A leucine in a surface loop of the bacterial hydrogenase assembly protein HypC lay at the heart of the site, where side chains from the VH domain of an antibody Fv gathered around it. All structures and binding changes described here were computed, not measured.

Target sequence: MCLAVPGKIISLKNSNAEVDFNGVKRAVSLDLVPEAKKNDYVLVHAGFAIQVLEPKEAEETLKLFAEIYGKEHKDALSGPLSHVKP

Starting Fv: VH: EVQLVQSGAEVKKPGASVKVSCKASGYTFDRYVIHWVRQAPGQGLEWIGGILPLIGYTKYRRKFQGRVTMTADTSTSTVYMELSSLRSEDTAVYYCTRKFSPIDYNDMAYWGQGTLVTVSS VL: DVQVTQSPSSLSASVGDRVTITCRSSQSLQNDNGNNFLSWYLHKPGKAPQLLIYGASNRASGVPDRFSGSGSGTDFTLTISSLQPEDFATYYCLQFRHMPRTFGQGTKVEIK

Predicted complex (target, then binder):
């Protein structure tokens, strides 16, 4: 089972984005959320952004992810939260 | 060659449901969003929604929310659109479509042949 | 929903005429990189729509040179430099910057 992972859009290219997942950068399709822009936070599943997060929602989601995966699977989340104890 | 082949015409009564299929070939099926677009007689084109077959994720236009369901069967490379509680204004030609390439930002480049759905008493 | 309005709704023209169709969006279709999320389609009865122009100005593969697109942000134009018999059809613009995706109401190009 794959959970959606929060990340920050750092650049746009065509219909895709480069998304930063706590320092890990991956190309992500924006086909499902074409309104997304640079510096937005998105939930990503299987290489597709599925939702654009509001800033407060993004902060809460990133904190939850850091608590869950930063302790067990920090390789999936690197970047602004990479200093969170694994 | 990319092909999208749709099921045949349907005649339905008000209140019934219709399920239109769109069989894809010639590409990696599960990684492209399939959009559904319709055109009622004398009307323009209208986007209904889309599905990403890889994860079954769907987005629907609000006016269809609650009446439309899109599903995918990756074993047969087929997408389905089901529209329930049919009304006469749902009479239209229904198309499935996908973008040209994952890296290009065009939207609807390849189209199915269309499926006429007629809703009449 | 983002409104896209085409002008004119219909026109009559002769083979060889220059035709201009406009599409105006209620919100900008341009992203941070300046890319415009607008496409143009040709549609004939009994056939599926055909992509003509994407990204406001890029001609799709196999589309004749007489078709061109221009504009940015909220105002876009499709131009057919010299109408051919096969060009009598209805033309639609599509915006896909904002959800839901929306088409213009269409412009019917009829023989004079």
């Amino acid at each position: 089972m794959c959970l959606a992972v929060p990340g920050k859009i750092i650049s746009l290219k065509n219909s895709n984005a480069e998304v930063d997942f706590n320092g890990v950068k991956r190309a992500v399709s924006l086909d499902l959320v074409p309104e997304a822009k640079k510096n937005d936070y998105v939930l990503v599943h299987a290489g597709f952004a599925i939702q654009v997060l509001e800033p407060k929602e993004a902060e809460e989601t990133l904190k939850l992810f850091a608590e869950i995966y930063g302790k067990e699977h920090k390789d999936a989340l690197s970047g602004p939260l990479s200093h969170v104890k694994p | 060659e990319v092909q999208l082949v749709q099921s045949g015409a349907e005649v339905k009564k008000p209140g019934a449901s219709v399920k239109v299929s769109c069989k894809a070939s010639g590409y990696t099926f599960d990684r492209y969003v399939i959009h559904w677009v319709r055109q009622a007689p004398g009307q323009g084109l209208e986007w209904i929604g889309g599905i990403l077959p890889l994860i079954g994720y769907t987005k629907y236009r609000r006016k269809f929310q609650g009446r439309v369901t899109m599903t995918a069967d990756t074993s047969t490379s087929t997408v389905y659109m089901e529209l329930s509680s049919l009304r006469s204004e749902d009479t239209a030609v229904y198309y499935c479509t996908r973008k040209f390439s994952p890296i290009d930002y065009n939207d609807m480049a390849y189209w199915g042949q269309g499926t006429l759905v007629t809703v009449s008493s | 929903d983002v409104q896209v309005t085409q002008s004119p709704s219909s026109l009559s023209a002769s083979v060889g005429d220059r035709v201009t169709i406009t599409c105006r969006s209620s919100q900008s279709l341009q992203n941070d990189n300046g890319n415009n999320f607008l496409s143009w389609y040709l549609h004939k009865p009994g056939k599926a729509p055909q992509l003509l122009i994407y990204g406001a100005s890029n001609r799709a593969s196999g589309v004749p040179d007489r078709f061109s697109g221009s504009g940015s942000g909220t105002d876009f134009t499709l131009t057919i430099s010299s109408l051919q018999p096969e060009d009598f059809a209805t033309y639609y613009c599509l915006q896909f910057r904002h959800m839901p995706r929306t088409f213009g109401q269409g412009t019917k190009v009829e023989i004079k």

Numbering is sequential along each chain. Binder residues are marked VH or VL, and unmarked residues belong to the target. Initially, VH Val33, VH Leu52 and VH Tyr57 rested against that leucine, Leu32, while VH Lys99 formed a salt bridge with Asp31. CDR-H3 also met Asn14 and Ser15, CDR-L1 reached Leu12 and Lys38, and CDR-L3 ran along Pro34 and Glu35. Each variant was built on and compared with the template, meaning the best design up to that point.

VH Ile103→Asp altered a CDR-H3 residue whose backbone was hydrogen-bonded to Asn14. The Fv carrying it was predicted to outperform the starting design in binding and became the template. Aspartate kept the same bond, so the contacts did not explain the gain. A carboxylate may have suited this polar edge of the site better than a hydrocarbon.

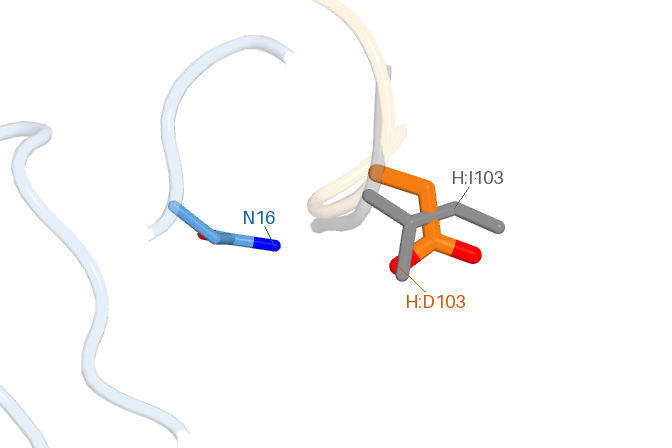
VH Ile103→Asp beside target Asn16, with the old side chain in gray, the new one in orange and the target in blue. These views use one predicted model apiece and draw its polar contacts as dashes; the text follows the consensus of the predictions, so the two can differ.

VL His98→Asn changed a CDR-L3 residue that only grazed Pro34 and Glu35. Calculations indicated that it was roughly neutral toward complex formation, and the template was retained. Asparagine stayed equally peripheral, which probably explained the tolerance, although VL Met99 gained contact with Leu32.

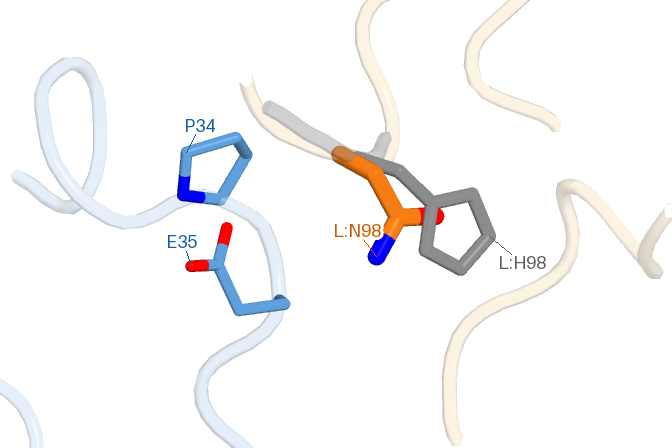
VL His98→Asn near target Pro34 and Glu35, with the earlier binder superposed on the new pose.

VL Phe37→His exchanged a CDR-L1 ring lying at the fringe of Asn14 and Ser15. Predicted binding hardly moved, and the replacement was not kept. Histidine brushed Pro34 instead, and elsewhere VH Arg31 bonded to the Ala46 backbone. Neither ring appeared to contribute much in this template.

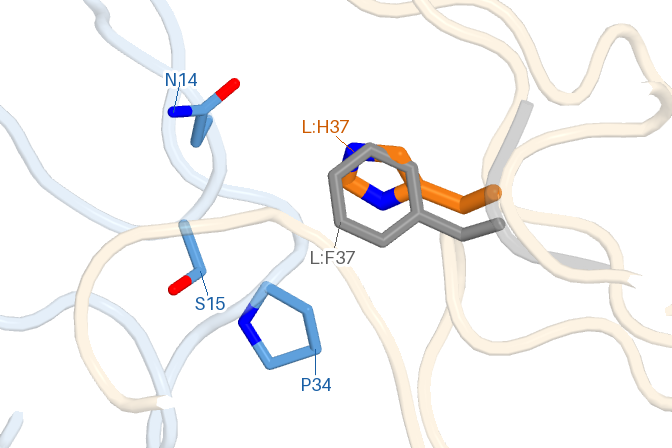
VL Phe37→His with target Asn14, Ser15 and Pro34.

VL Arg97→Leu removed a CDR-L3 side chain that lay against Glu35 and hydrogen-bonded to the backbone of Pro34 and Glu35. When it was modeled, the complex was destabilized, so arginine stayed. Leucine preserved only the main-chain bond between this position and Glu35, while VL Asn33 gained packing against Leu12. The likely cost was the guanidinium group, which can donate hydrogen bonds to a loop's exposed carbonyls.

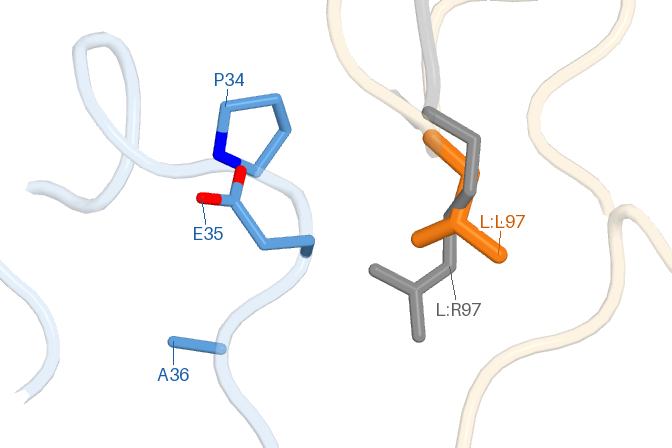
VL Arg97→Leu with target Pro34, Glu35 and Ala36.

VL Asn33→Gln lengthened a CDR-L1 amide that bonded to the Leu12 backbone. The variant was computed to be affinity-lowering and was set aside. Glutamine leaned on Leu12 without that bond, and VL Asp32 lost its contacts with Leu12 and the Lys38 backbone. The extra methylene seemed to upset a close fit, which a new bond from VH Arg31 to the Ala46 backbone did not offset.

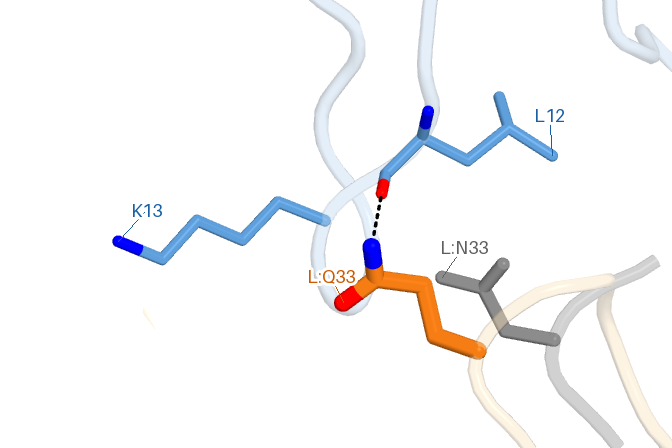
VL Asn33→Gln with target Leu12 and Lys13.

VH Asp103→Leu revisited the residue whose backbone bonded to Asn14. This Fv was predicted to bind far less well than the template, which kept its aspartate. The backbone bond survived, but a bond from VH Lys59 to the Leu32 backbone disappeared. With both isoleucine and leucine behind aspartate, the position appeared to prefer a polar or acidic group, though its direct contacts did not show why.

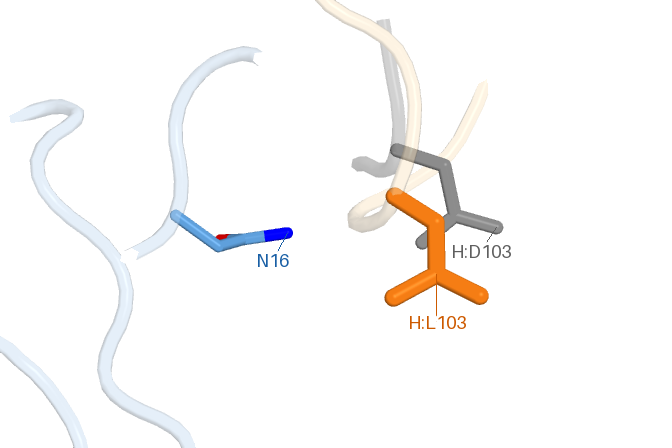
VH Asp103→Leu beside target Asn16.

VH Pro102→Leu replaced a CDR-H3 proline in marginal contact with Ser15 and Asn16. The calculations showed little effect on complex formation, and proline remained. The leucine backbone formed a hydrogen bond with Ser15, a gain perhaps balanced by the loss of proline's rigidity.

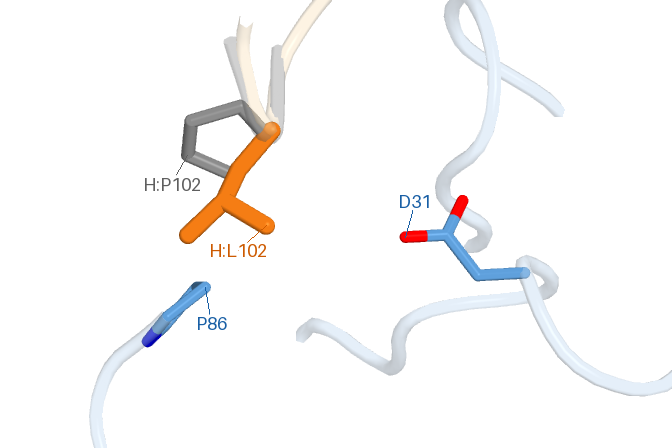
VH Pro102→Leu with target Asp31 and Pro86.

VL Asn33→Tyr put an aromatic ring in place of the amide bonded to the Leu12 backbone. It pushed predicted binding sharply downward and was not adopted. The variant could not be placed reliably on the target, leaving its contacts uncertain. Together with the glutamine result, this tentatively suggested little room for a larger side chain.

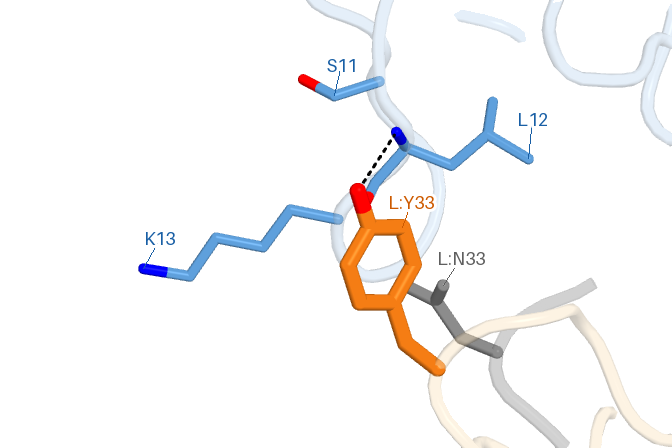
VL Asn33→Tyr with target Ser11, Leu12 and Lys13.

VL Arg97→Phe again replaced the side chain bonded to the Pro34 and Glu35 backbone. The modeled complex was strongly destabilized, and the template stood. Phenylalanine lay against both residues and kept the main-chain bond with Glu35, while CDR-L1 contacts around Leu12 shifted. Nonpolar packing apparently could not substitute for arginine's hydrogen bonds.

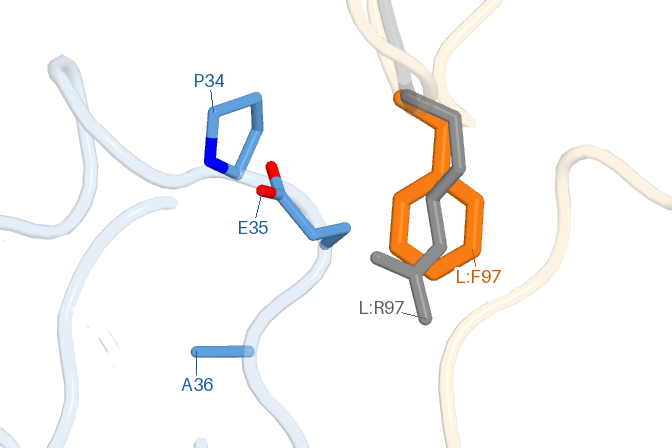
VL Arg97→Phe with target Pro34, Glu35 and Ala36.

VL Asn35→Asp placed a charge on a CDR-L1 residue that scarcely reached Asn14. The variant was predicted to be affinity-enhancing and became the template, with VH Asp103 retained. The new aspartate sat against Asn14 and hydrogen-bonded to its backbone. VL Asn31 and VL Asn33 gained packing against Leu12, and VL Asp32 against Lys38, whereas VH Lys99 and VH Asp104 lost their bonds to Ser15. The carboxylate, a good acceptor for a backbone amide, probably seated CDR-L1 more closely.

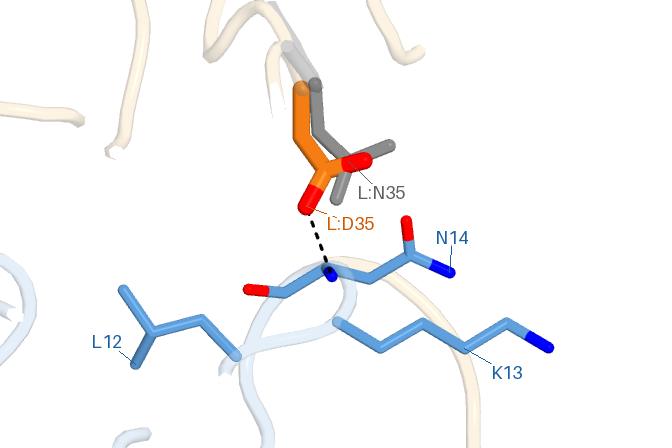
VL Asn35→Asp near target Leu12, Lys13 and Asn14, with the earlier binder superposed on the new pose.

VH Tyr105→Leu replaced a CDR-H3 ring that, in this template, both touched Asn14 and hydrogen-bonded to it. The resulting Fv surpassed the template in predicted binding and took its place. Leucine kept the packing without the bond. VL Phe37 moved its contact from Asn14 to Pro34, while VL Asn31 released Leu12 and VL Met99 released Pro34. A smaller side chain may have eased the local fit, but these contacts offered no clear explanation.

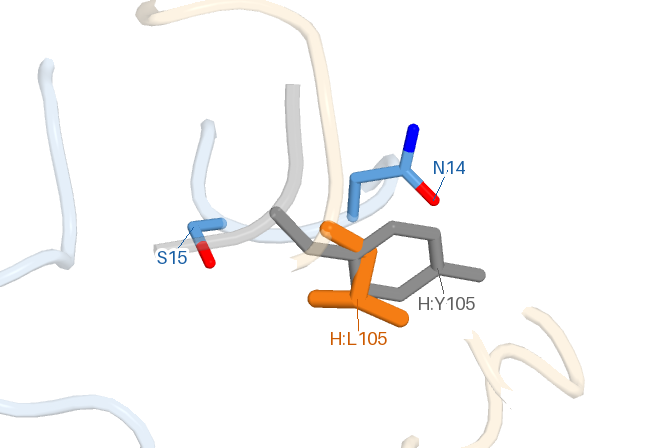
VH Tyr105→Leu with target Asn14 and Ser15.

VH Tyr57→Trp enlarged a CDR-H2 ring that lay across Leu32 and Ile50 and bonded to the Ile50 backbone. Calculations indicated that it neither favored nor disfavored the complex appreciably, and tyrosine was kept. Tryptophan touched only Leu32, which lost its contacts with VH Val33 and VH Lys59. New packing between VH Leu54 and Phe48 may have compensated.

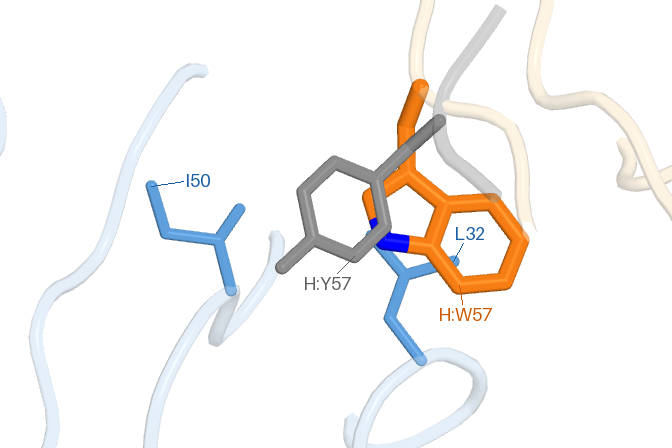
VH Tyr57→Trp with target Leu32 and Ile50.

VH Leu105→Ile moved the branch point of the side chain resting on Asn14. Expected binding stayed about level, so leucine remained. Isoleucine also rested on Asn14, and VL Asn31 and VL Met99 regained their contacts as VL Phe37 left Pro34. Either aliphatic shape seemed to serve.

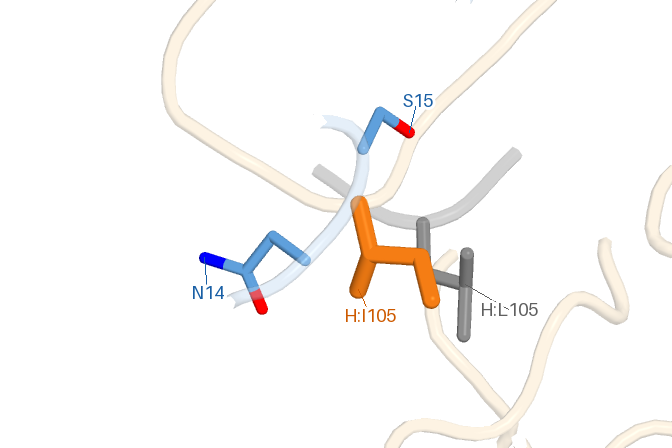
VH Leu105→Ile with target Asn14 and Ser15.

VH Val33→Asn introduced an amide where CDR-H1 pressed against Leu32. When it was modeled, the complex lost stability, and valine was retained. Asparagine only skimmed Asp31 and Leu32, and VH Pro102 lost a backbone bond to Asn16. The bonds to Ser15 returned, as did packing of VL Met99 against Pro34, but the lost hydrophobic contact with Leu32 probably mattered more.

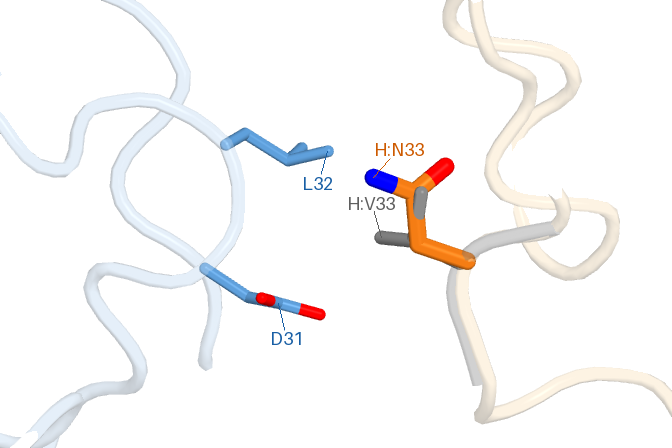
VH Val33→Asn with target Asp31 and Leu32.

VL Arg97→Asn shortened a residue that now bonded to the Pro34 and Ala36 backbone and held Glu35 through packing and a main-chain bond. The variant was computed to be affinity-lowering and was not carried forward. Asparagine made only glancing contact with Pro34 and Glu35, suggesting that polarity without arginine's reach or charge was insufficient.

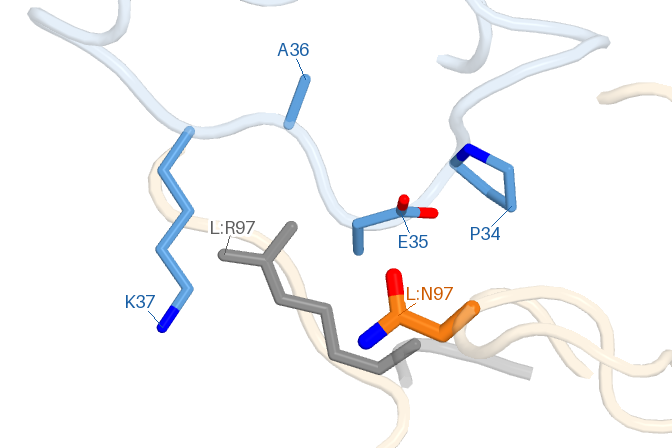
VL Arg97→Asn with target Pro34, Glu35, Ala36 and Lys37.

The best design overall was VH Ile103→Asp + VH Tyr105→Leu + VL Asn35→Asp. It was predicted to bind far better than the starting Fv, and its interface was modeled with moderate confidence.

Final Fv: VH: EVQLVQSGAEVKKPGASVKVSCKASGYTFDRYVIHWVRQAPGQGLEWIGGILPLIGYTKYRRKFQGRVTMTADTSTSTVYMELSSLRSEDTAVYYCTRKFSPDDLNDMAYWGQGTLVTVSS VL: DVQVTQSPSSLSASVGDRVTITCRSSQSLQNDNGDNFLSWYLHKPGKAPQLLIYGASNRASGVPDRFSGSGSGTDFTLTISSLQPEDFATYYCLQFRHMPRTFGQGTKVEIK

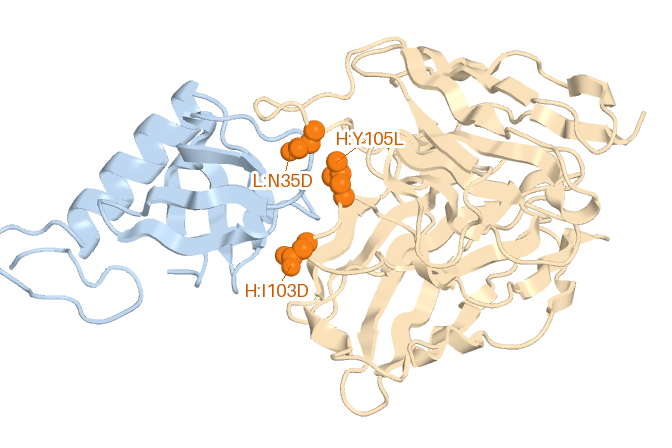
The whole final complex, with the target in pale blue, the binder in pale orange and side chains differing from the start as orange spheres.

Taken together, the predictions favored a hydrophobic center bordered by hydrogen bonds to the target's backbone. At the center, Leu32 was best met by a nonpolar residue at VH 33, alongside VH Leu52 and an aromatic ring at VH 57, where tyrosine and tryptophan were comparable. VH Leu52, VH Leu54 and VH Ile55 covered Phe48, Ala46 and His45, and VH Lys99 and VL Arg101 engaged Asp31, although none of these positions was varied.

Around the border, the predictions favored arginine at VL 97 for the loop from Pro34 to Ala36, and a compact asparagine at VL 33 beside Leu12. Near Asn14 they preferred aspartate at VL 35 and VH 103, with leucine or isoleucine at VH 105. VL 37, VL 98 and VH 102 tolerated the replacements tried. The choices to avoid were an amide at VH 33, aliphatic side chains at VH 103, added bulk at VL 33, and any side chain at VL 97 too short or too nonpolar to bond with the loop's carbonyls.